Designing a minibinder against a Methanomassiliicoccus 4Fe-4S ferredoxin

How do you get a defined grip on a surface rich in flexible, greasy methionines? That was the problem posed by this site on a 4Fe-4S ferredoxin from Methanomassiliicoccus, where nonpolar side chains lay among polar backbone groups and a few charges. Every structure and binding outcome here came from computation, and none was measured.

Target sequence: MRQILVDLAKCKGCRQCEKACSNAHSATTTGDSKPVSRVKVLFTKSENGKKGSPYPMRCHQCEFPKCAEACMSGALIKTKDGIVIHEDDRCVGCWMCVMTCPYGAVFRDVERKVVVKCDTCLDDEIPACVAVCKFDAMKIEESK

Starting binder, 75 residues: DHERWARLERRKMRHIYRVMELMRRGMSRKDLERLGDPLMEGHEALMEVELDRAERALRRFEAAYVEVKRKVENQ

This is the structural model for those sequences.
């Protein structure tokens, strides 16, 4: 099973993981559509006008995925390898999975009217967000 | 403040399950978007801890839900 872990103490909030993720997951072959990142950096509130602490929201590849439970169209499938994948062709754009994810890690692609979700970059040895992080805040863990 | 947030979060979750129940009975795509849009706005407001905005969005959902539920039940 393949998971992406975040060390919040090391994260500087530079958002390079968002850029790398969106580039790695081009949503279209036909045009100028912006690829949607499957990780999003949020910041906690700050009292002094400063940005708060960064939090990269990313998929935990849950053992019991709330997103798949909420998906009435069968677009979210947990594979035998424990990765929860999304099949765009089955998605009806109801957003229920977006709202039920406890980690805020399912996102809308409003232009295509489907959701997008991290698949750990299964076809690559190293996920794009891990590869770009110069602070070692993003790491891959593989377990049997 | 945390209590109000928690109450609104539970309200949102109840509405999610309500939409899922209507989807099982056969709801048009247009009606699904009609319910989903305000519900999604409420969710986003809760993530930003904008409680008045969240409550306004959940009220918009509830008004739309009454009409869509009536339509589905009369099929």
């Amino acid at each position: 099973m393949r998971q992406i872990l975040v060390d919040l103490a090391k994260c500087k909030g530079c958002r390079q993981c968002e850029k790398a993720c969106s580039n790695a997951h081009s949503a279209t072959t036909t045009g100028d559509s912006k690829p949607v990142s499957r990780v999003k950096v949020l910041f906690t509130k700050s009292e002094n006008g400063k940005k708060g602490s960064p939090y990269p929201m990313r998929c935990h590849q849950c053992e019991f995925p709330k997103c798949a439970e909420a998906c009435m169209s069968g677009a979210l499938i947990k594979t035998k390898d424990g990765i929860v994948i999304h099949e765009d062709d089955r998605c009806v754009g109801c957003w229920m999975c977006v709202m039920t994810c406890p980690y805020g890690a399912v996102f809308r692609d409003v232009e295509r009217k489907v959701v997008v979700k991290c698949d750990t970059c299964l076809d690559d040895e190293i996920p794009a967000c891990v590869a770009v992080c110069k602070f070692d805040a993003m790491k891959i863990e593989e377990s049997k | 403040d945390h209590e109000r947030w928690a109450r609104l979060e539970r309200r949102k979750m109840r509405h999610i399950y309500r939409v899922m129940e209507l989807m099982r009975r056969g709801m048009s795509r247009k009606d699904l978007e009609r319910l989903g849009d305000p519900l999604m706005e409420g969710h986003e407001a809760l993530m930003e801890v904008e409680l008045d905005r969240a409550e306004r969005a959940l009220r918009r959902f509830e008004a739309a839900y009454v009409e869509v539920k009536r339509k589905v039940e009369n099929q």

The starting model bound through two helices. On binder helix 1, Lys12 hydrogen-bonded to the backbone of target Met99, while Ile16, Val19, Met20, Met23 and Arg24 covered a target patch made of Ala70, Met72, Cys94, Met96, Met99 and Thr100. On helix 2, Leu32 met target Cys94, Leu39 and His43 rested on target Met99, and Met40 lay against target Trp95, Val98, Met99 and Arg108. Binder Glu44 formed a salt bridge with that arginine. All mutations were in the binder, and each variant was built on and compared with the current lead, initially this design.

When it came to I16W/E44W/M47V, predicted binding got much worse. Binder Ile16 had fitted against target Met96, Met99 and Thr100, Glu44 had paired with target Arg108, and Met47 had grazed target Met57. The variant could not be placed reliably. Tryptophan's bulk and the lost charge pair were both plausible causes, but they could not be separated.

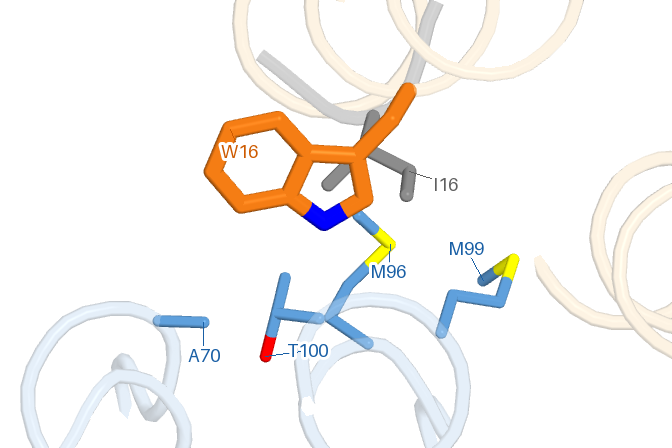
I16W near target Ala70, Met96, Met99 and Thr100, with the old side chain gray, the new one orange and target residues blue. Only one of the repeated predictions is pictured each time, with dashes for its possible hydrogen bonds; the text counts only contacts that most of the models share.

H43R weakened predicted affinity. Binder His43 had rested on target Met99, and with arginine there no dependable binding arrangement emerged. A long, charged side chain probably suited this close approach less well than a compact ring.

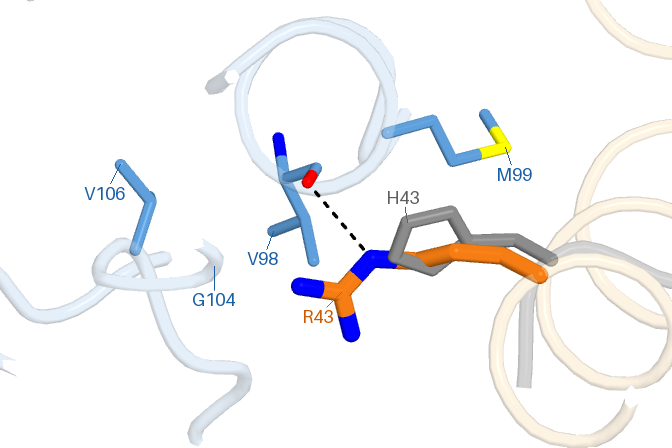
H43R beside target Val98, Met99, Gly104 and Val106.

For modelled binding, R29K/E44P/M47I was harmful. Binder Arg29 and Met47 had only brushed target Val92 and Met57, respectively, and the variant's position on the target was uncertain. Proline was the natural suspect, since it removed the partner of target Arg108 and lacks the amide hydrogen a helix relies on, but it was not tested alone.

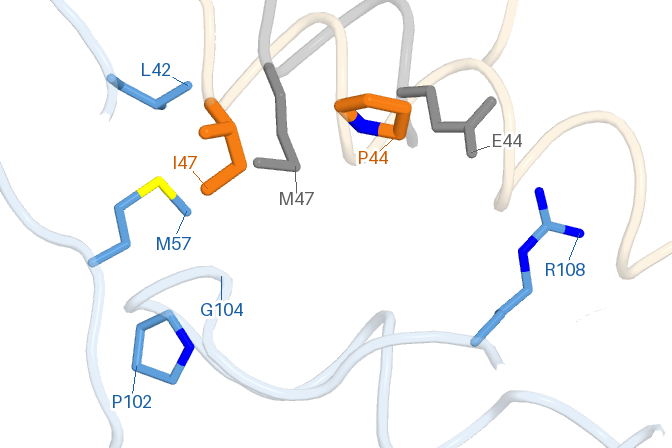
M47I and E44P with target Leu42, Met57, Pro102, Gly104 and Arg108.

With G42A, predicted binding got better, and this variant became the current lead. Neither glycine nor alanine at this helix 2 position kept in contact with the target. Elsewhere, binder Met13 gained packing against target Thr100, and binder Arg29 and His43 gained hydrogen bonds to the target backbone at Gly93 and Val98, respectively. Binder Ile16 lost touch with target Met96. Alanine favors a helix much more than glycine does, so it may have steadied helix 2 and helped position the side chains that did reach the target.

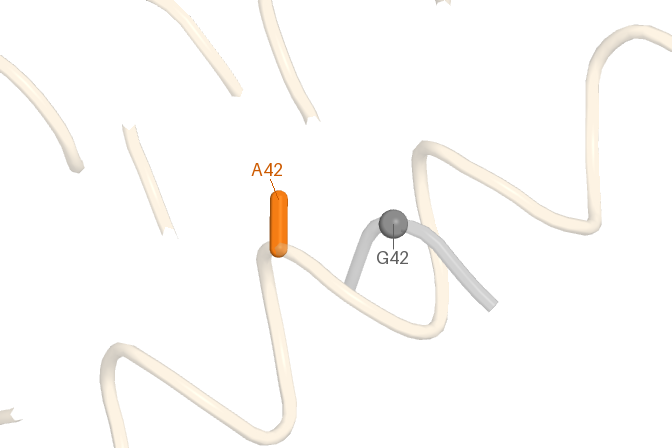
G42A on the binder, with no target residue close enough to be drawn.

I16M sharply weakened computed affinity. Binder Ile16 had touched target Met99 and Thr100, and methionine kept these while adding target Met96. However, the hydrogen bonds from binder Arg29 to target Gly93 and from binder His43 to target Met99 disappeared. The longer side chain may have nudged the binder out of position, buying local packing at the expense of backbone hydrogen bonds.

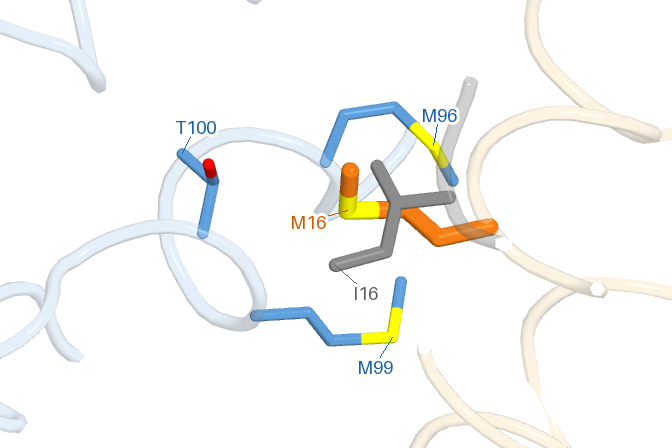
I16M against target Met96, Met99 and Thr100.

For predicted binding, Y17A/V19I/M20L was detrimental. On binder helix 1, Ala17 gave up tyrosine's faint contact with target Glu69, and Ile19 sat on target Met96 as valine had. Binder Leu20 kept target Met72 and Met96 but lost Ala70. Branched leucine perhaps lacked methionine's reach, although either accompanying mutation could have contributed.

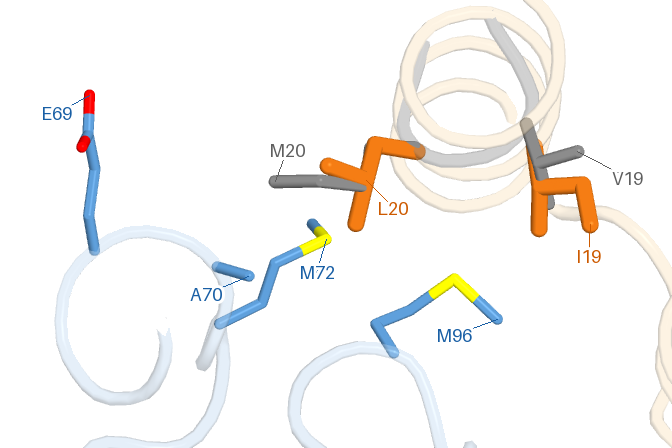
M20L and V19I with target Glu69, Ala70, Met72 and Met96.

When it came to R14I/I16V/M47I, modelled binding got much better, and these mutations joined G42A in the current lead. Binder position 14 had no lasting target contact before or after. Val16 only skimmed target Met96, Met99 and Thr100, where isoleucine had pressed on the latter two. On helix 2, Met47 had lain against target Pro102, Tyr103 and Gly104 in the previous lead, whereas Ile47 settled on target Met57 and Gly104.

A smaller residue at 16 may have let the helices seat more comfortably, which would fit the cost of methionine there. The less flexible isoleucine at 47 may also have fitted better between the target's strand and loop. No mutation was isolated, so the credit belonged to the set.

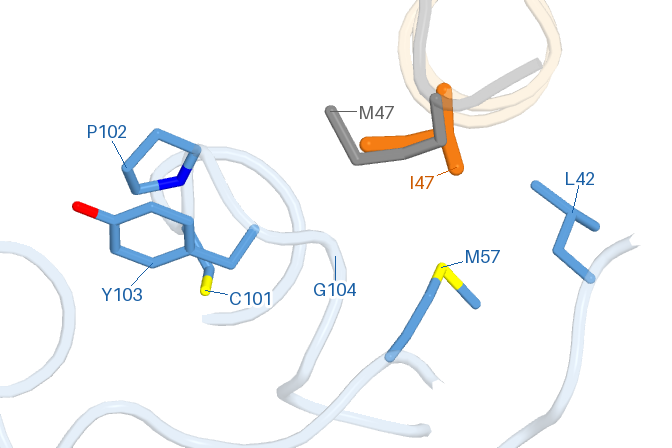
M47I among target Leu42, Met57, Cys101, Pro102, Tyr103 and Gly104.

M20W/R29N/L39I greatly reduced expected affinity. In the current lead, binder Met20 covered target Ala70, Met72 and Met96, Arg29 hydrogen-bonded to the backbone of target Val92 and Gly93, and Leu39 leaned on target Met99. The variant gave no trustworthy complex to inspect. An oversized ring at 20 or altered branching at 39 could have spoiled the fit, and the shorter side chain at 29 could not be ruled out.

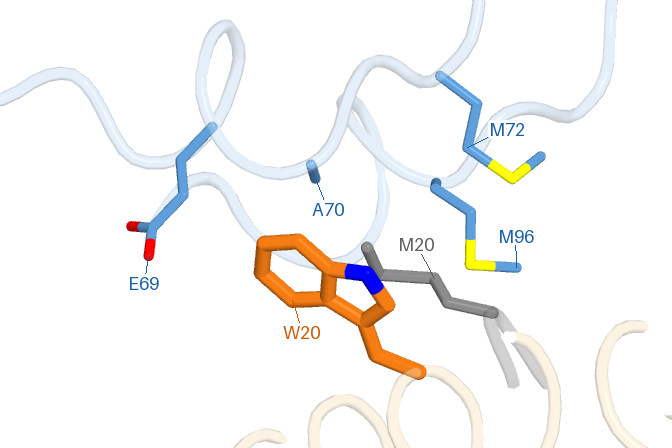
M20W near target Glu69, Ala70, Met72 and Met96.

For computed binding, I47M/V49A/R59A was very harmful. Returning binder position 47 to methionine traded packing on target Met57 and Gly104 for glancing contact with target Leu42 and Met57. Ala49, in a binder loop, lost a light touch on target Lys45, while position 59 on helix 3 stayed out of the interface. Binder Val16 gained target Met99, but Arg29 lost its bond to target Gly93. The result was consistent with a preference for isoleucine at 47, though the alanines might also have affected the binder's own fold.

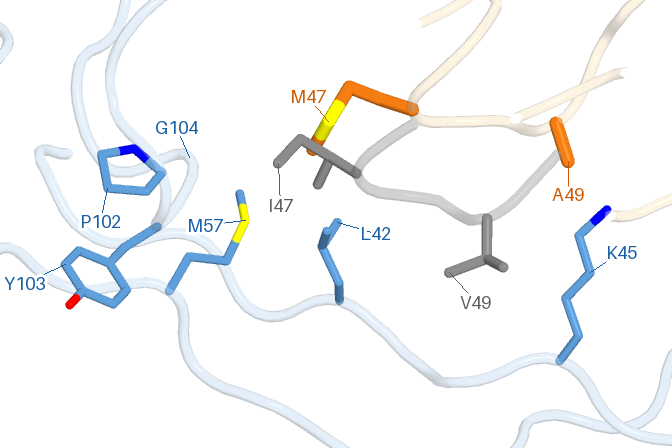
I47M and V49A with target Leu42, Lys45, Met57, Pro102, Tyr103 and Gly104.

With K12Y, predicted binding got far worse. Binder Lys12 had donated a hydrogen bond to the backbone of target Met99, and the tyrosine variant found no convincing placement. That methionine lay near the end of a target helix, where free carbonyls generally welcome a positive group. A rigid, neutral tyrosine probably could not reproduce the interaction.

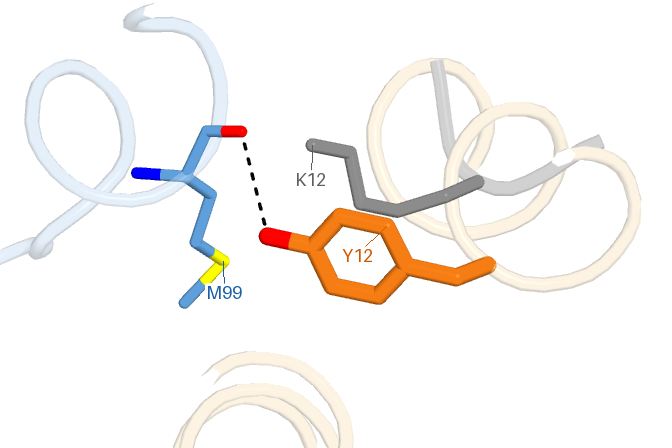
K12Y beside target Met99.

E48Q left predicted affinity about where it was. Binder Glu48 on helix 2 had no persistent target contact, whereas glutamine reached target Leu42. This extra contact at the edge of the site apparently added little, and the mutation was not kept.

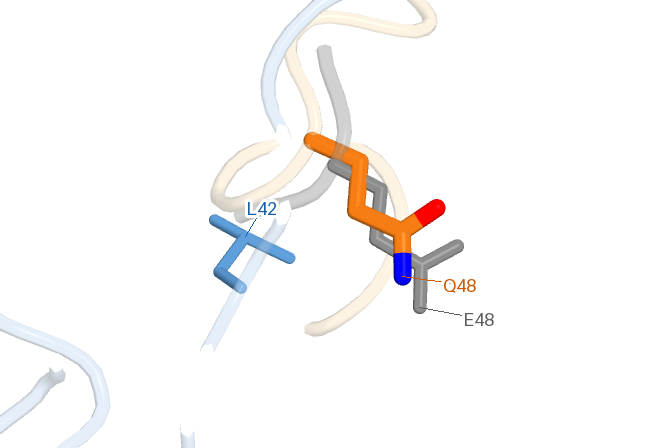
E48Q beside target Leu42.

For modelled binding, L39V/H43V/I47M was severely damaging. Binder Leu39 had touched target Met99, His43 had both packed against and hydrogen-bonded to target Val98 and Met99, and Ile47 had covered target Met57 and Gly104. No reliable bound structure remained. Valine is short, has no side-chain hydrogen-bonding group and is a mediocre helix former, so several losses along helix 2 may have added up.

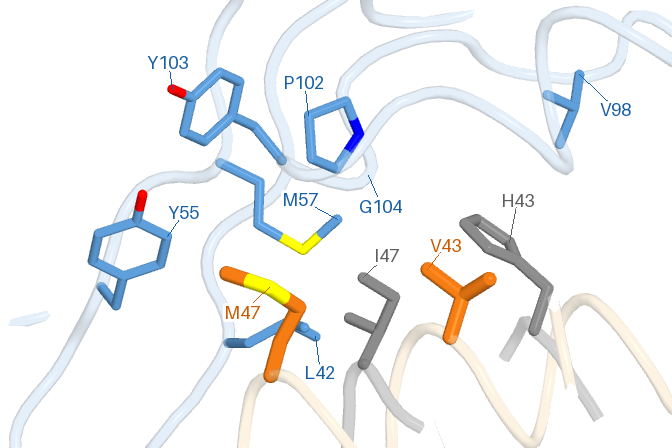
I47M and H43V with target Leu42, Tyr55, Met57, Val98, Pro102, Tyr103 and Gly104.

When it came to K30E/I47L/V66E, computed binding stayed roughly the same, and the current lead was retained. Binder positions 30 and 66, on helices 2 and 3, made no sustained target contact in either form. Leu47 kept target Gly104 but lost Met57. Unless the other mutations masked a cost, leucine was an acceptable substitute here.

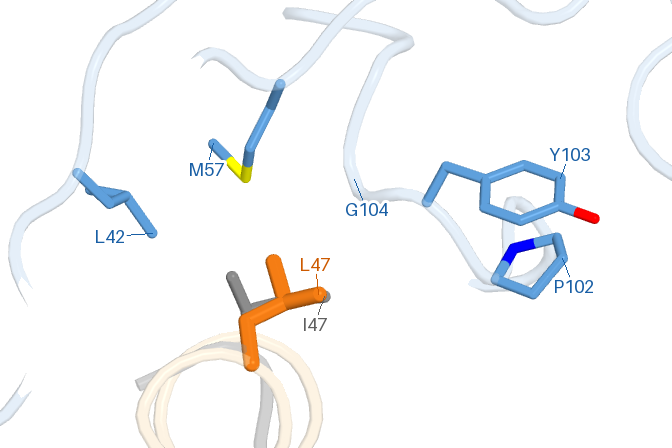
I47L among target Leu42, Met57, Pro102, Tyr103 and Gly104.

R29A left expected affinity essentially as it was and was not carried forward. Alanine gave up the hydrogen bonds from binder Arg29 to the backbone of target Val92 and Gly93, so the contacts alone did not explain the result. Possibly those bonds only just repaid the cost of immobilizing a long arginine and stripping away its water. This also suggested that losing the Gly93 bond was not, by itself, what had hurt earlier variants.

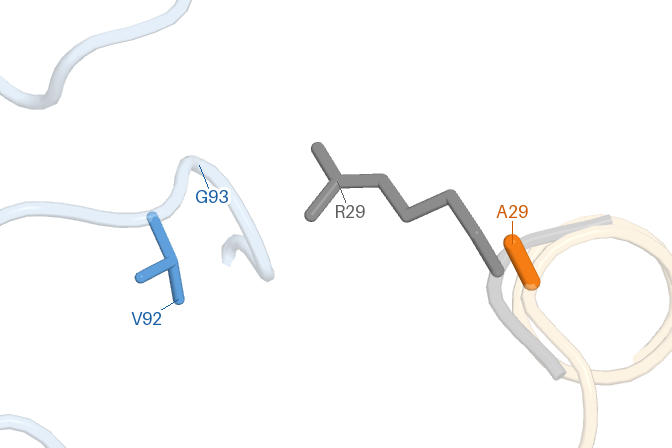
R29A near target Val92 and Gly93.

For predicted binding, M20F/R24F/M40A was very harmful. The phenylalanines kept their predecessors' target partners: Ala70, Met72 and Met96 for position 20, and Met72 for position 24. Binder Ala40 still touched target Trp95 and Arg108 but no longer reached Val98 or Met99.

Elsewhere, binder Val16 gained target Met99, Glu33 formed a salt bridge with target Lys113, Met13 lost target Thr100, and Arg29 exchanged its backbone hydrogen bonds for packing on target Val92. A gap left by shortening Met40 was a reasonable explanation, but the aromatic rings could also have shifted the interface.

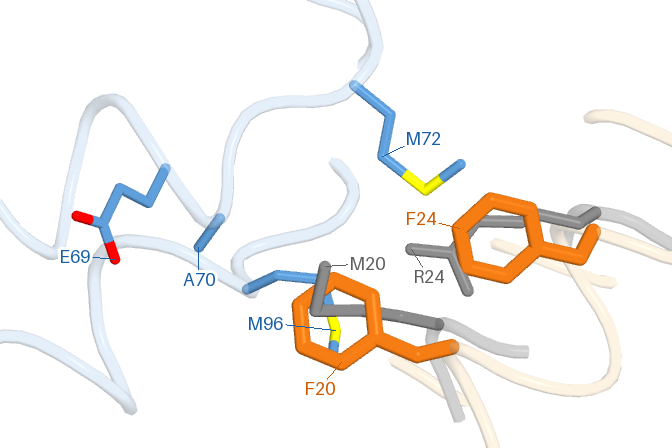
M20F and R24F with target Glu69, Ala70, Met72 and Met96.

With L32F, modelled binding got worse. Phenylalanine on helix 2 kept leucine's contact with target Cys94 and added target Met96. Meanwhile, binder Met20, Met23 and Arg24 lost target Met96, Cys94 and Met72, respectively. The larger ring seemed to make room for itself by displacing helix 1.

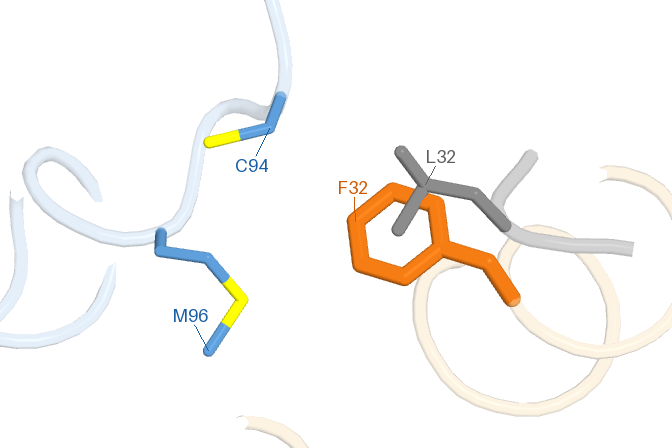
L32F against target Cys94 and Met96.

H43L greatly weakened predicted affinity. Leucine still lay against target Val98 and Met99 but could not make histidine's hydrogen bonds to their backbone. Binder Val16 gained target Met99, Ile47 gained target Leu42 while losing Gly104, and Met20 lost target Met72. Since local packing survived this single mutation, the missing hydrogen bonds were the likeliest cause. Arginine had also fared worse here despite being a donor, which suggested that histidine's shape mattered too.

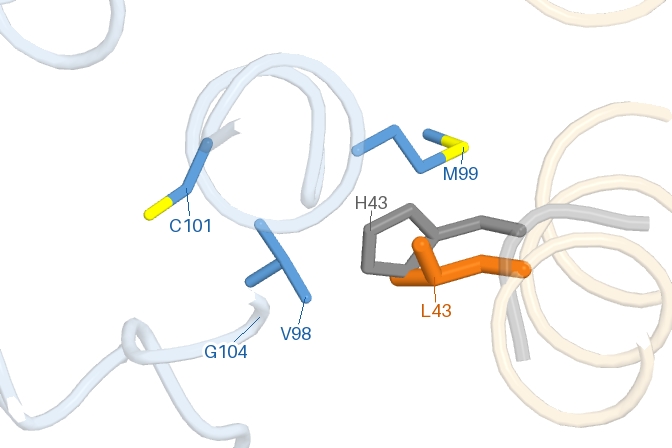
H43L beside target Val98, Met99, Cys101 and Gly104.

The best design overall carried R14I/I16V/G42A/M47I. It was predicted to bind far better than the starting binder, and its interface was modelled with confidence.

Final sequence: DHERWARLERRKMIHVYRVMELMRRGMSRKDLERLGDPLMEAHEALIEVELDRAERALRRFEAAYVEVKRKVENQ

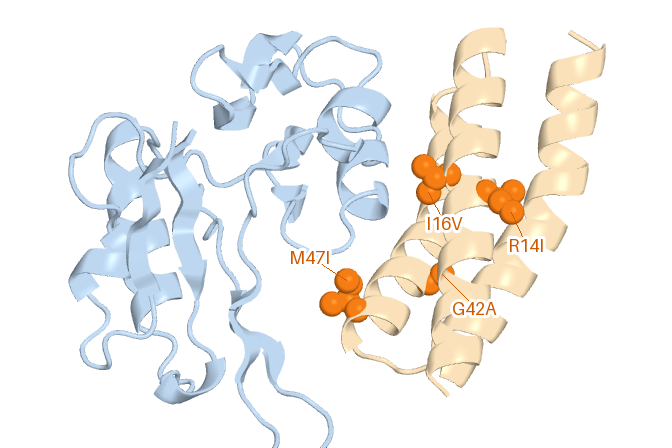
The whole final complex, with the target pale blue, the binder pale orange and side chains that differ from the start as orange spheres.

The predictions favored a closely fitted nonpolar face with well-placed hydrogen bonds to the backbone of target Val98 and Met99. Single mutations gave the clearest support to binder Lys12, a flexible, positive donor, and His43, a compact ring able to both pack and hydrogen-bond. Around them, binder Met13, Val19, Met20, Met23, Leu32, Leu39 and Met40 supplied aliphatic packing, with Arg24 resting on target Met72 and Glu44 pairing with target Arg108, although most of these were never tested alone. The models also preferred helix-forming alanine at binder position 42 and, on evidence from combined mutations, a small valine at 16 and a branched isoleucine or leucine at 47. Binder Arg29 appeared dispensable, and position 48 tolerated glutamine.

The predictions argued against longer or aromatic side chains at binder positions 16 and 32, and against giving up Lys12 or His43. Less directly, they disfavored aromatics at 20, shortening Met40 and putting proline in helix 2. An added contact was no guarantee of better predicted binding, particularly when it disturbed the fit elsewhere.